# Designing a minibinder against a bacteriocin

A tryptophan on one of the target's strands presents its broad indole ring to the binder. Charged residues lie nearby, and just past the tryptophan the chain runs into a loop of alanine, threonine, asparagine, leucine and proline. The target is a bacteriocin from the Terrabacteria group, possibly a single domain of it, and the binder is a helical miniprotein of 68 residues.

Target sequence: MAELLGEAAPAFTTYWASVGRKVRYPAGGGTWEYGFWDAKARSYFTVNRCHTSTVTVNDRTQRSINTRGGQKSIAELWATNLPGTKDSYYYNFC

Starting binder: SDDDDDDDLADFLSQLKPHLKELIKSRGSAEAARALKLVEEAEDSGDRTTKSNAAFYASQILQQLFSS

Here is the predicted structure of the unmutated complex.
């Protein structure tokens, strides 16, 4: 199934934090980096239009600021990769 | 405070302690005990770098012990 492209759709949800940096190239353009590394859950997005990124860990959510084309949006939460941790990562356009 | 990294860091440090205490009790983990001491000392400090270092170290210890 093709990955979701930028709307508010969730990209990934598990019972574990997603371990390691993952890189995706959405069909609508841009570079999306997400996952859990260096003690943070992270969602970074770079694309040539207004955009955001978001990360959720259990009940906590952080959404980036509205980010101009060409700049990397940054959403991060401190997290522990323990069994049962639920993490989700998103990107969107403004 | 809202989505400030300082608030998130403080909450995170507090959340680590029960997990570290459990590993000390259940497994006698010297690494968990050292991590717990570091977290507690960092909570008493006003220094963000000290808190970040403790959070990073303790998170890695928990990850290793639960993922192995």
């Amino acid at each position: 199934m093709a990955e979701l492209l930028g709307e508010a759709a969730p990209a990934f949800t598990t019972y574990w934090a997603s371990v390691g940096r993952k890189v995706r190239y959405p069909a609508g353009g841009g570079t999306w980096e997400y996952g859990f590394w260096d003690a943070k859950a992270r969602s970074y997005f770079t694309v040539n239009r207004c955009h955001t990124s978001t990360v959720t860990v259990n009940d906590r959510t952080q959404r980036s600021i509205n980010t101009r084309g060409g700049q990397k949006s940054i959403a991060e939460l401190w997290a522990t990769n323990l069994p049962g941790t639920k993490d989700s990562y998103y990107y969107n356009f403004c | 405070s809202d989505d400030d990294d300082d608030d998130d860091l403080a909450d995170f440090l507090s959340q680590l302690k029960p997990h570290l205490k459990e590993l000390i009790k259940s497994r006698g983990s010297a690494e968990a005990a050292r991590a717990l001491k570091l977290v507690e000392e960092a909570e008493d400090s006003g220094d963000r770098t000290t808190k970040s270092n403790a959070a990073f170290y303790a998170s890695q210890i928990l990850q290793q012990l639960f993922s192995s």

Every structure and every change in binding described here is computed by a model, not measured.

The starting binder meets the target with helices 1 and 3. Its D8, L9, F12, S52 and A55 surround the tryptophan, target W78, while its H19, S59, L62, Q63 and F66 follow the target loop from A79 to P83. Binder F56 rests against target D38, and binder D5 and D8 form salt bridges with target K40 and R60, respectively.

Each step makes substitutions in the working design, the best binder so far, and is compared with it. Substitutions always refer to the binder.

## Step 1: Q64I

Q64I leaves predicted binding about where it was, and the working design keeps its glutamine. Position 64 belongs to helix 3, but neither side chain holds a lasting contact with the target. The added hydrophobic surface presumably has nothing to bury itself against.

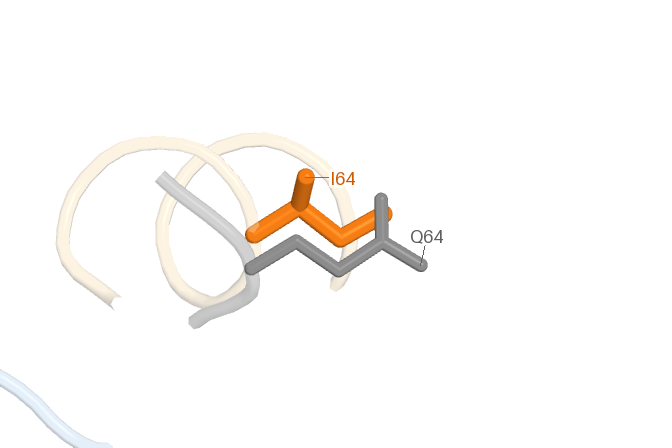
Q64I, with the old side chain in gray and the new one in orange; target residues, blue in the close-ups, are too distant to appear here. Dashes in these pictures mark polar contacts in a single prediction; a bond that most other predictions lack is treated as absent in the text.

## Step 2: A55G

A55G scores about level with the working design and is not adopted. The alanine methyl on helix 3 lies against target W78, and glycine gives up that contact. Further along the helix, binder S59 exchanges its hydrogen bond to the backbone of target A79 for packing against T80, and binder Q63 gains a hydrogen bond to the backbone of target N81. Either the methyl contributes little or these adjustments make up for it.

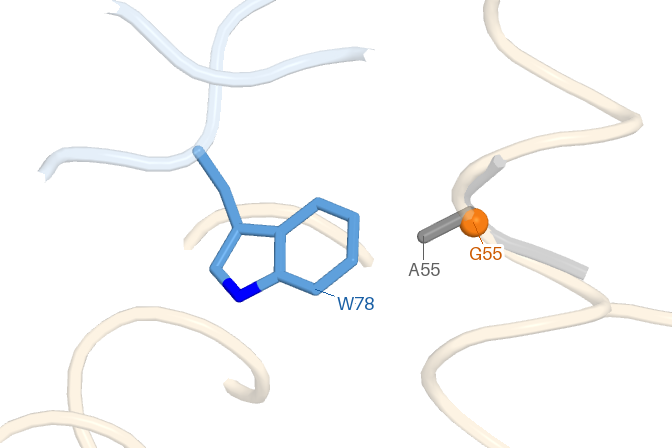
A55G beside target W78.

## Step 3: H19K/F56I

H19K/F56I is predicted to boost binding and becomes the working design. Both positions keep their partners: lysine on helix 1 touches target L82 as histidine did, and isoleucine on helix 3 takes the place of the phenyl ring against target D38.

Elsewhere, binder D8 loses its salt bridge to target R60 and its hydrogen bond to the W78 backbone, binder S52 leaves that tryptophan, and binder R48 comes near target K40, another positive charge. These contacts do not explain the gain, and neither substitution can be credited alone.

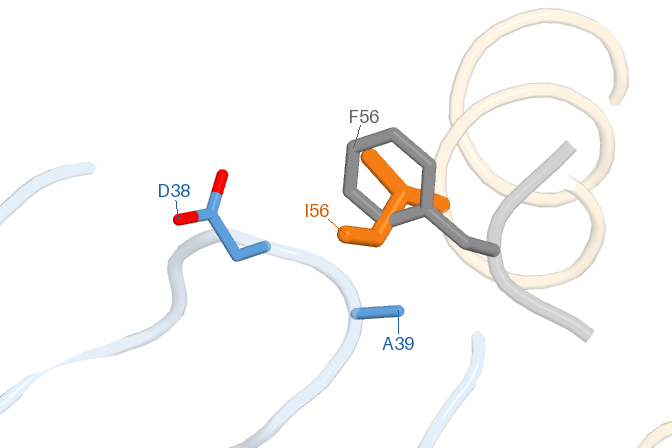
F56I with target D38 and A39.

## Step 4: A55I

A55I brings a large predicted loss and is discarded. The model cannot place this variant reliably, so there are no new contacts to read. Alanine sits directly against target W78, and a reasonable inference is that the space is too tight for isoleucine, which branches right next to the helix backbone.

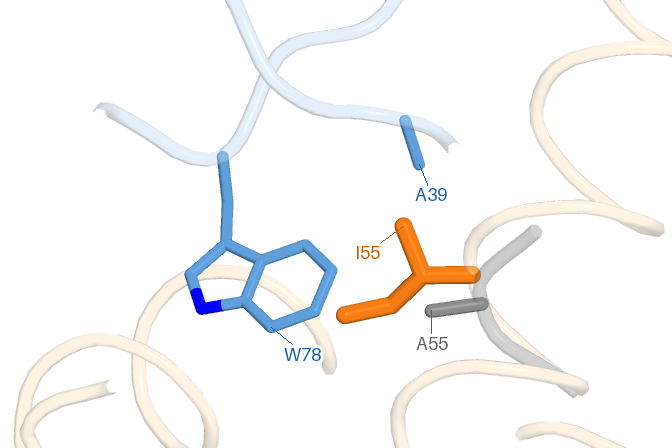
A55I with target A39 and W78.

## Step 5: A55F

With A55F the binder is far less likely to bind, by the model, and alanine stays. The methyl's contact with target W78 gives way to a complex too uncertain to interpret. Aromatic rings can stack well on tryptophan, but they need room to line up, and this position probably offers too little.

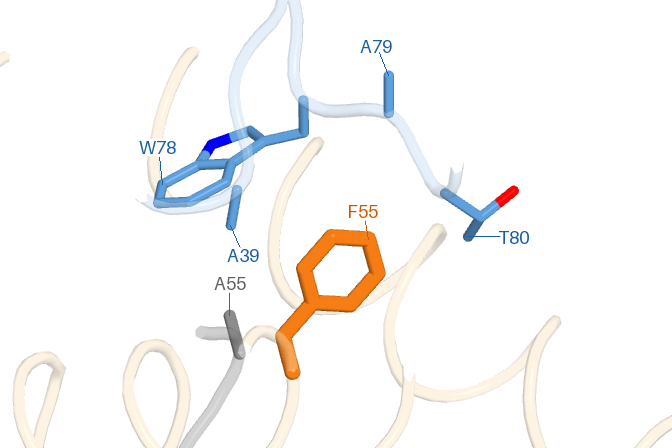
A55F among target A39, W78, A79 and T80.

## Step 6: F66R

F66R is predicted to diminish binding, so it is set aside. Near the end of helix 3, phenylalanine covers target L82 and P83, whereas arginine retains only L82. A flat ring suits the nonpolar surface of leucine and proline, and a flexible chain with a charged tip seems to cover it less well.

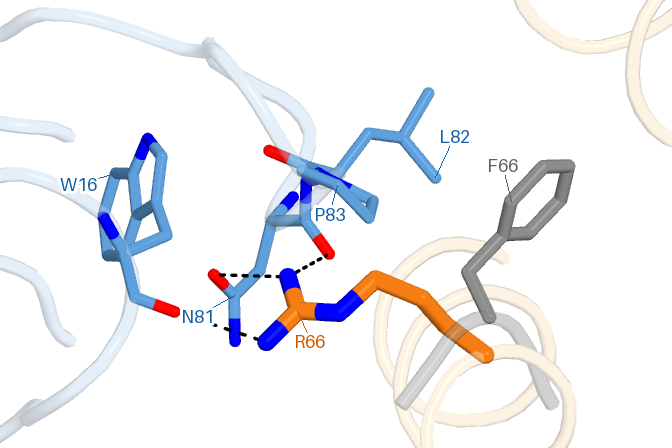
F66R with target W16, N81, L82 and P83.

## Step 7: F12I/L62Y

F12I/L62Y scores far below the working design and is dropped. On helix 1, isoleucine reaches the same target residues as phenylalanine: W78, A79 and T80. On helix 3, L62 only grazes target T80 and L82, while tyrosine settles against L82 and P83.

The binder also sits differently. Its D8 engages target R60 and W78, but its D5 loses the salt bridge to target K40 and its A55 parts from the tryptophan. Shrinking one side chain while enlarging another may disturb the overall fit, although their effects cannot be separated. New contacts alone do not guarantee a predicted gain.

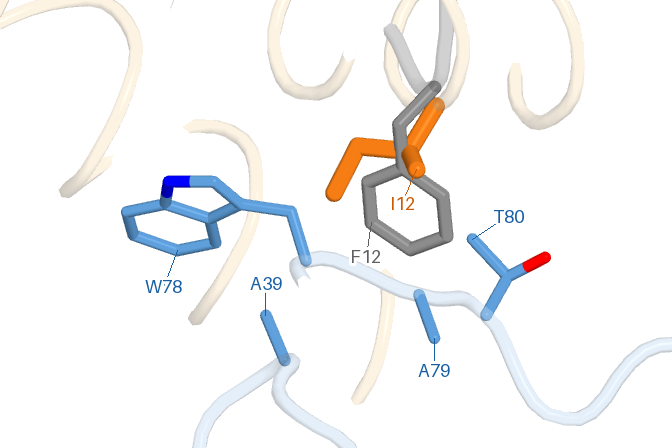
F12I with target A39, W78, A79 and T80, the old binder superimposed on the new pose.

## Step 8: F12S/L62K

The model predicts a large loss for F12S/L62K, and neither substitution is kept. No dependable arrangement of the complex emerges. Serine lacks the ring that F12 spreads over target W78, A79 and T80, and lysine puts a charge where L62 lightly meets target T80 and L82. Lost nonpolar packing is a plausible cause, and either change could be responsible.

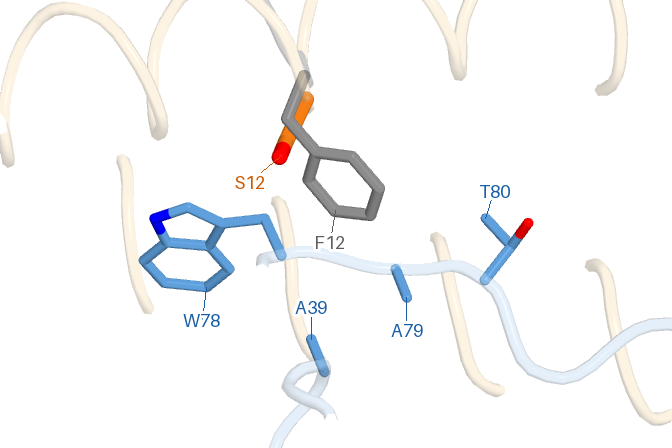
F12S with target A39, W78, A79 and T80, the variant superimposed on the earlier design's pose.

## Step 9: L16A/R34K

L16A/R34K is predicted to diminish binding sharply, leaving the working design as it is. Binder L16 on helix 1 only brushes target T80, and binder R34 on helix 2 has no persistent partner on the target. The variant's placement is uncertain, and such sparse contacts do not account for the loss. One possibility is that the leucine helps hold the binder's own helices together.

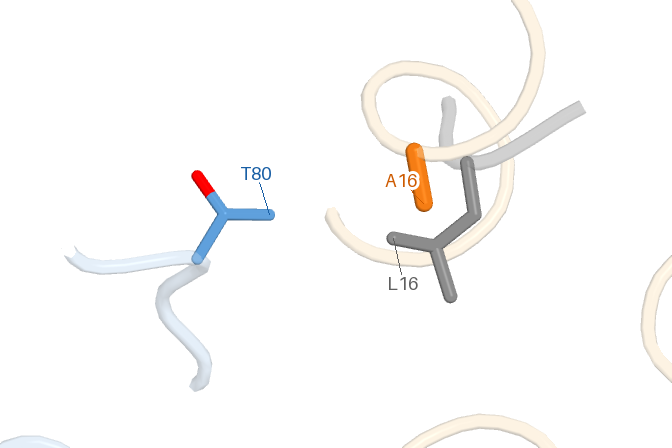
L16A near target T80.

## Step 10: L9V/Q63I

L9V/Q63I makes little difference to predicted binding and is not carried forward. Valine on helix 1 still touches target W78, as leucine did. On helix 3, replacing glutamine with isoleucine moves the contact from polar target N81 to aromatic F36. Binder S52 regains target W78, while binder D5 loses its salt bridge to target K40 and its hydrogen bond to W78. Gains and losses may cancel here, so neither substitution is shown to be neutral by itself.

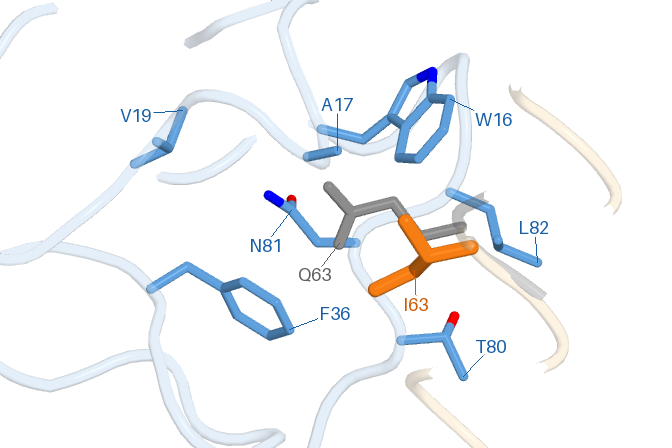
Q63I with target W16, A17, V19, F36, T80, N81 and L82.

## Step 11: Q60K/F66Y

Q60K/F66Y is more likely to bind, by the model, and both substitutions join the working design. Binder position 60 on helix 3 makes no stable target contact as glutamine or lysine. Tyrosine at 66 lies over target L82 and P83 just as phenylalanine did, preserving the ring that F66R removed and adding a hydroxyl. With the contacts unchanged, the source of the gain remains open, and it could lie with either substitution.

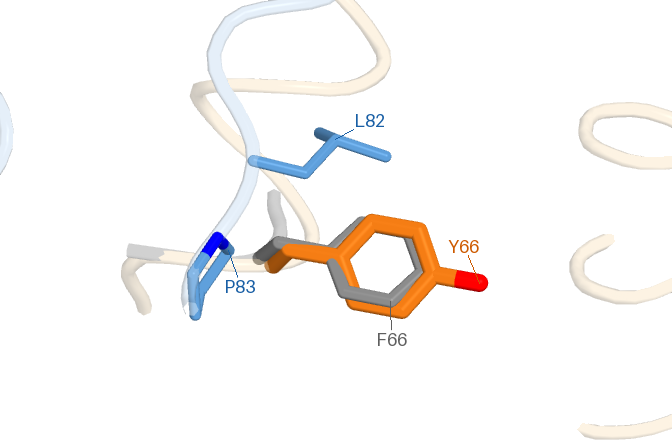
F66Y against target L82 and P83.

## Step 12: D5K/S26T

D5K/S26T scores on a par with the working design, which stays unchanged. Binder D5 forms a salt bridge with target K40 and a hydrogen bond with W78, and lysine keeps neither. Position 26, also on helix 1, has no regular target contact before or after. The polar links of D5 appear dispensable, perhaps because water competes well for such groups at the edge of an interface.

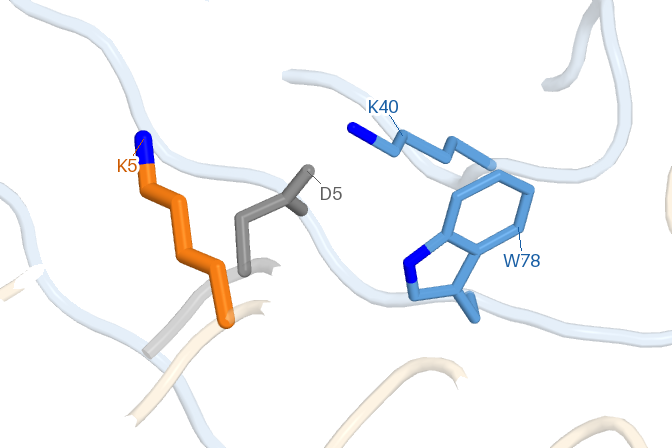
D5K with target K40 and W78.

## Step 13: A55W

A55W gives a large predicted loss and is rejected. Where alanine fits against target W78, the bulky indole leaves the model without a trustworthy complex. Isoleucine, phenylalanine and tryptophan all behave this way, while glycine is tolerated, which points to a size limit at binder position 55.

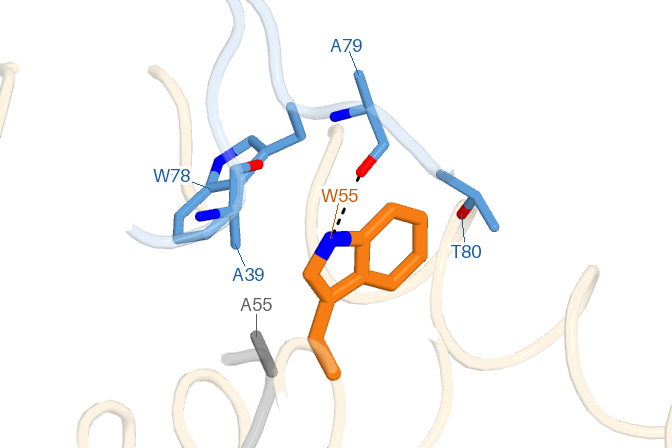
A55W among target A39, W78, A79 and T80.

## Step 14: L16D/L62A

By the model, L16D/L62A is much less likely to bind, so both leucines remain. Binder L16 skims target T80, binder L62 skims target T80 and L82, and the variant cannot be positioned with any certainty. Such light contacts suggest an indirect cause. If these leucines support the packing between helices 1 and 3, a charge at one and a cavity at the other could distort the binding face.

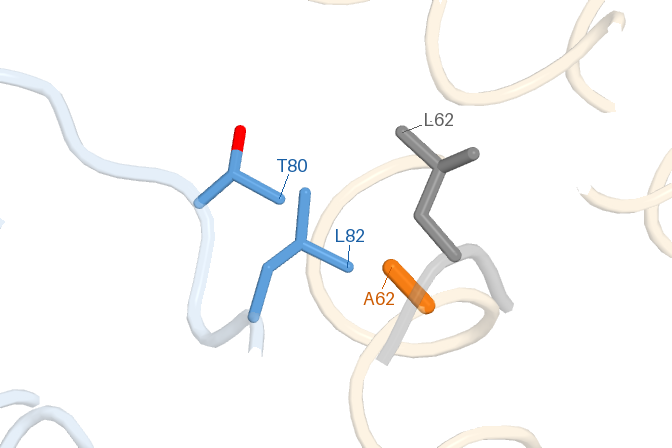
L62A near target T80 and L82.

## Step 15: L9I

L9I scores below the working design, and leucine is retained. Both isomers lie against target W78, so the contacts alone do not explain the difference. Isoleucine branches closer to the backbone and may meet the ring less comfortably. Valine branches the same way and showed no net loss in step 10, but it is smaller and came with Q63I, which could have masked a cost.

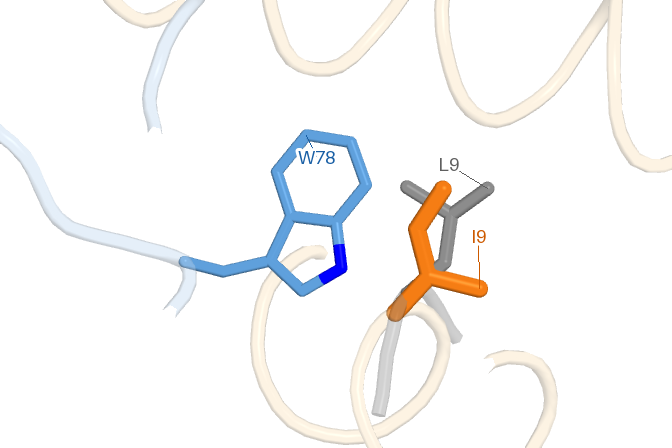
L9I beside target W78.

## Step 16: S59V

S59V produces a large predicted gain and enters the working design. Serine on helix 3 makes only glancing contact with target A39, A79 and T80, whereas valine nestles against A39 and T80. Binder K19 also shifts from target L82 to T80, and binder Q63 gains a hydrogen bond to that threonine's backbone.

Because this substitution is made alone, the gain belongs to it. Valine's methyl groups probably fill a small hollow between the target's alanine and threonine, whose own methyls suit a nonpolar partner.

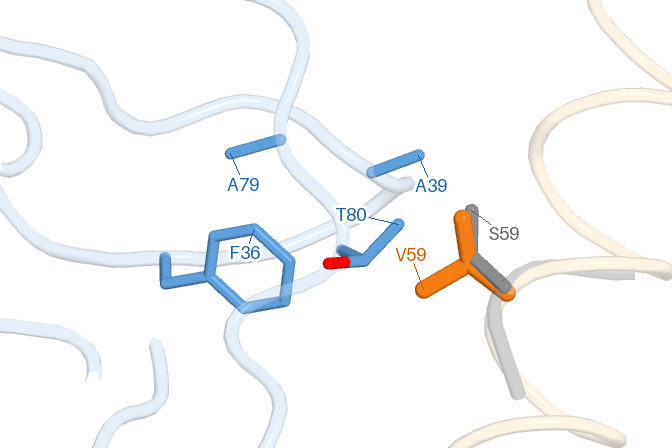
S59V with target F36, A39, A79 and T80.

## Step 17: L9F/F12H

L9F/F12H is predicted to diminish binding greatly and is not kept. Phenylalanine at 9 maintains the contact with target W78. Histidine at 12 still meets target W78 and A79 and adds a hydrogen bond to the A79 backbone, but no longer reaches T80. Binder V59 picks up target F36, while binder A55 loses target W78. A larger residue at 9 may crowd the tryptophan, or the polar histidine may be a poor replacement for a phenyl ring despite its hydrogen bond.

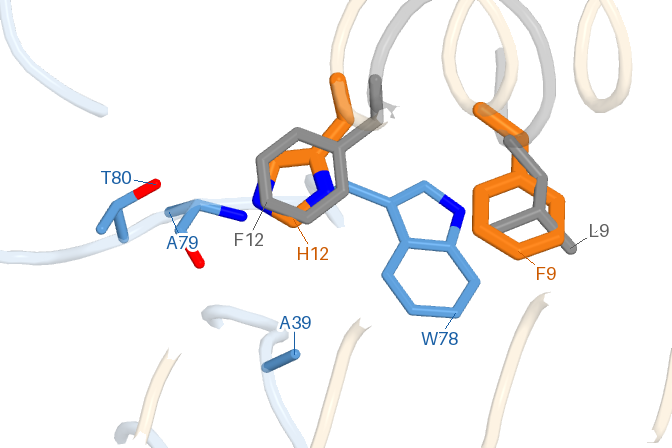
F12H and L9F with target A39, W78, A79 and T80.

## Step 18: L9W/L16S

L9W/L16S scores far below the working design and is discarded. The new tryptophan touches target W78, and serine grazes target T80, much as the leucines did. Binder D8 moves against target L77 and W78, hydrogen bonding to the latter's backbone, while binder D5 loses its links to target K40 and W78.

Step 12 suggests that losing those links costs little. Excess bulk at 9 or weaker internal packing at 16 seems a likelier cause, though this pair cannot distinguish them.

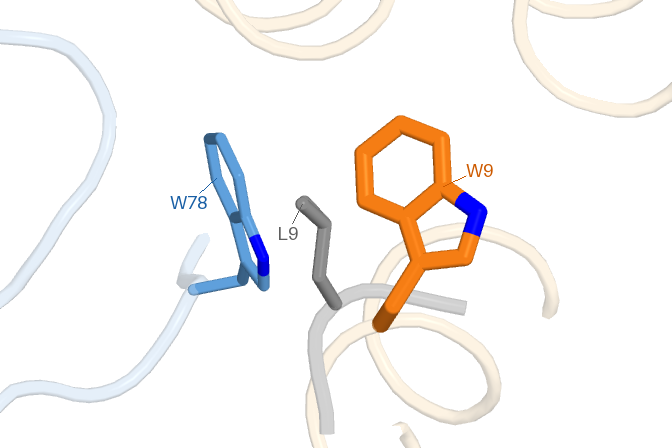
L9W with target W78, the old binder superimposed on the new pose.

## The final design: H19K/F56I/S59V/Q60K/F66Y

The best design is the one reached in step 16, which also carries the substitutions from steps 3 and 11. It scores far above the starting binder, and the model is confident in its interface.

Final binder: SDDDDDDDLADFLSQLKPKLKELIKSRGSAEAARALKLVEEAEDSGDRTTKSNAAIYAVKILQQLYSS

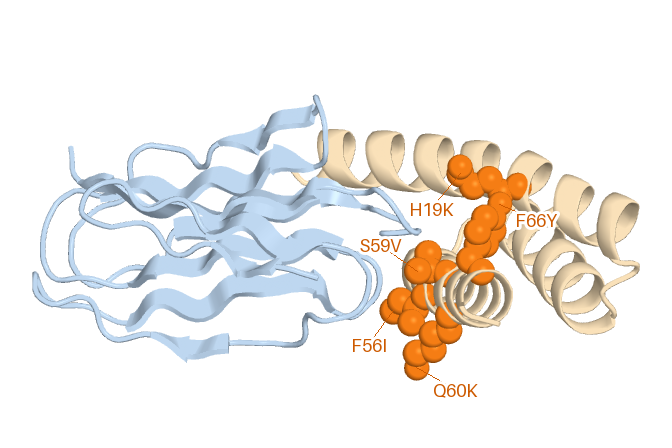
The whole final complex, with the target in pale blue, the binder in pale orange and the side chains changed by H19K/F56I/S59V/Q60K/F66Y as orange spheres.

## What this target wants from a binder

The predictions favor closely fitted nonpolar packing around target W78 and the loop that follows it. At the tryptophan, they favor leucine at binder position 9, a very small residue at 55 and phenylalanine at 12, although F12 is only ever replaced alongside another residue. The clearest single gain comes from valine at binder position 59, against target A39 and T80. At binder position 66, an aromatic ring suits target L82 and P83.

Around this center, binder K19 and Q63 meet target T80, binder I56 meets target D38, and binder S67 meets target W16, though none is tested alone. The salt bridge from binder D5 appears optional.

The predictions argue against bulk at binder position 55, isoleucine at 9 and arginine at 66. On the weaker evidence of paired substitutions, they also argue against aromatic residues at 9, smaller or polar residues at 12, and replacing L16 or L62, leucines that hardly reach the target but may hold the binding face in shape.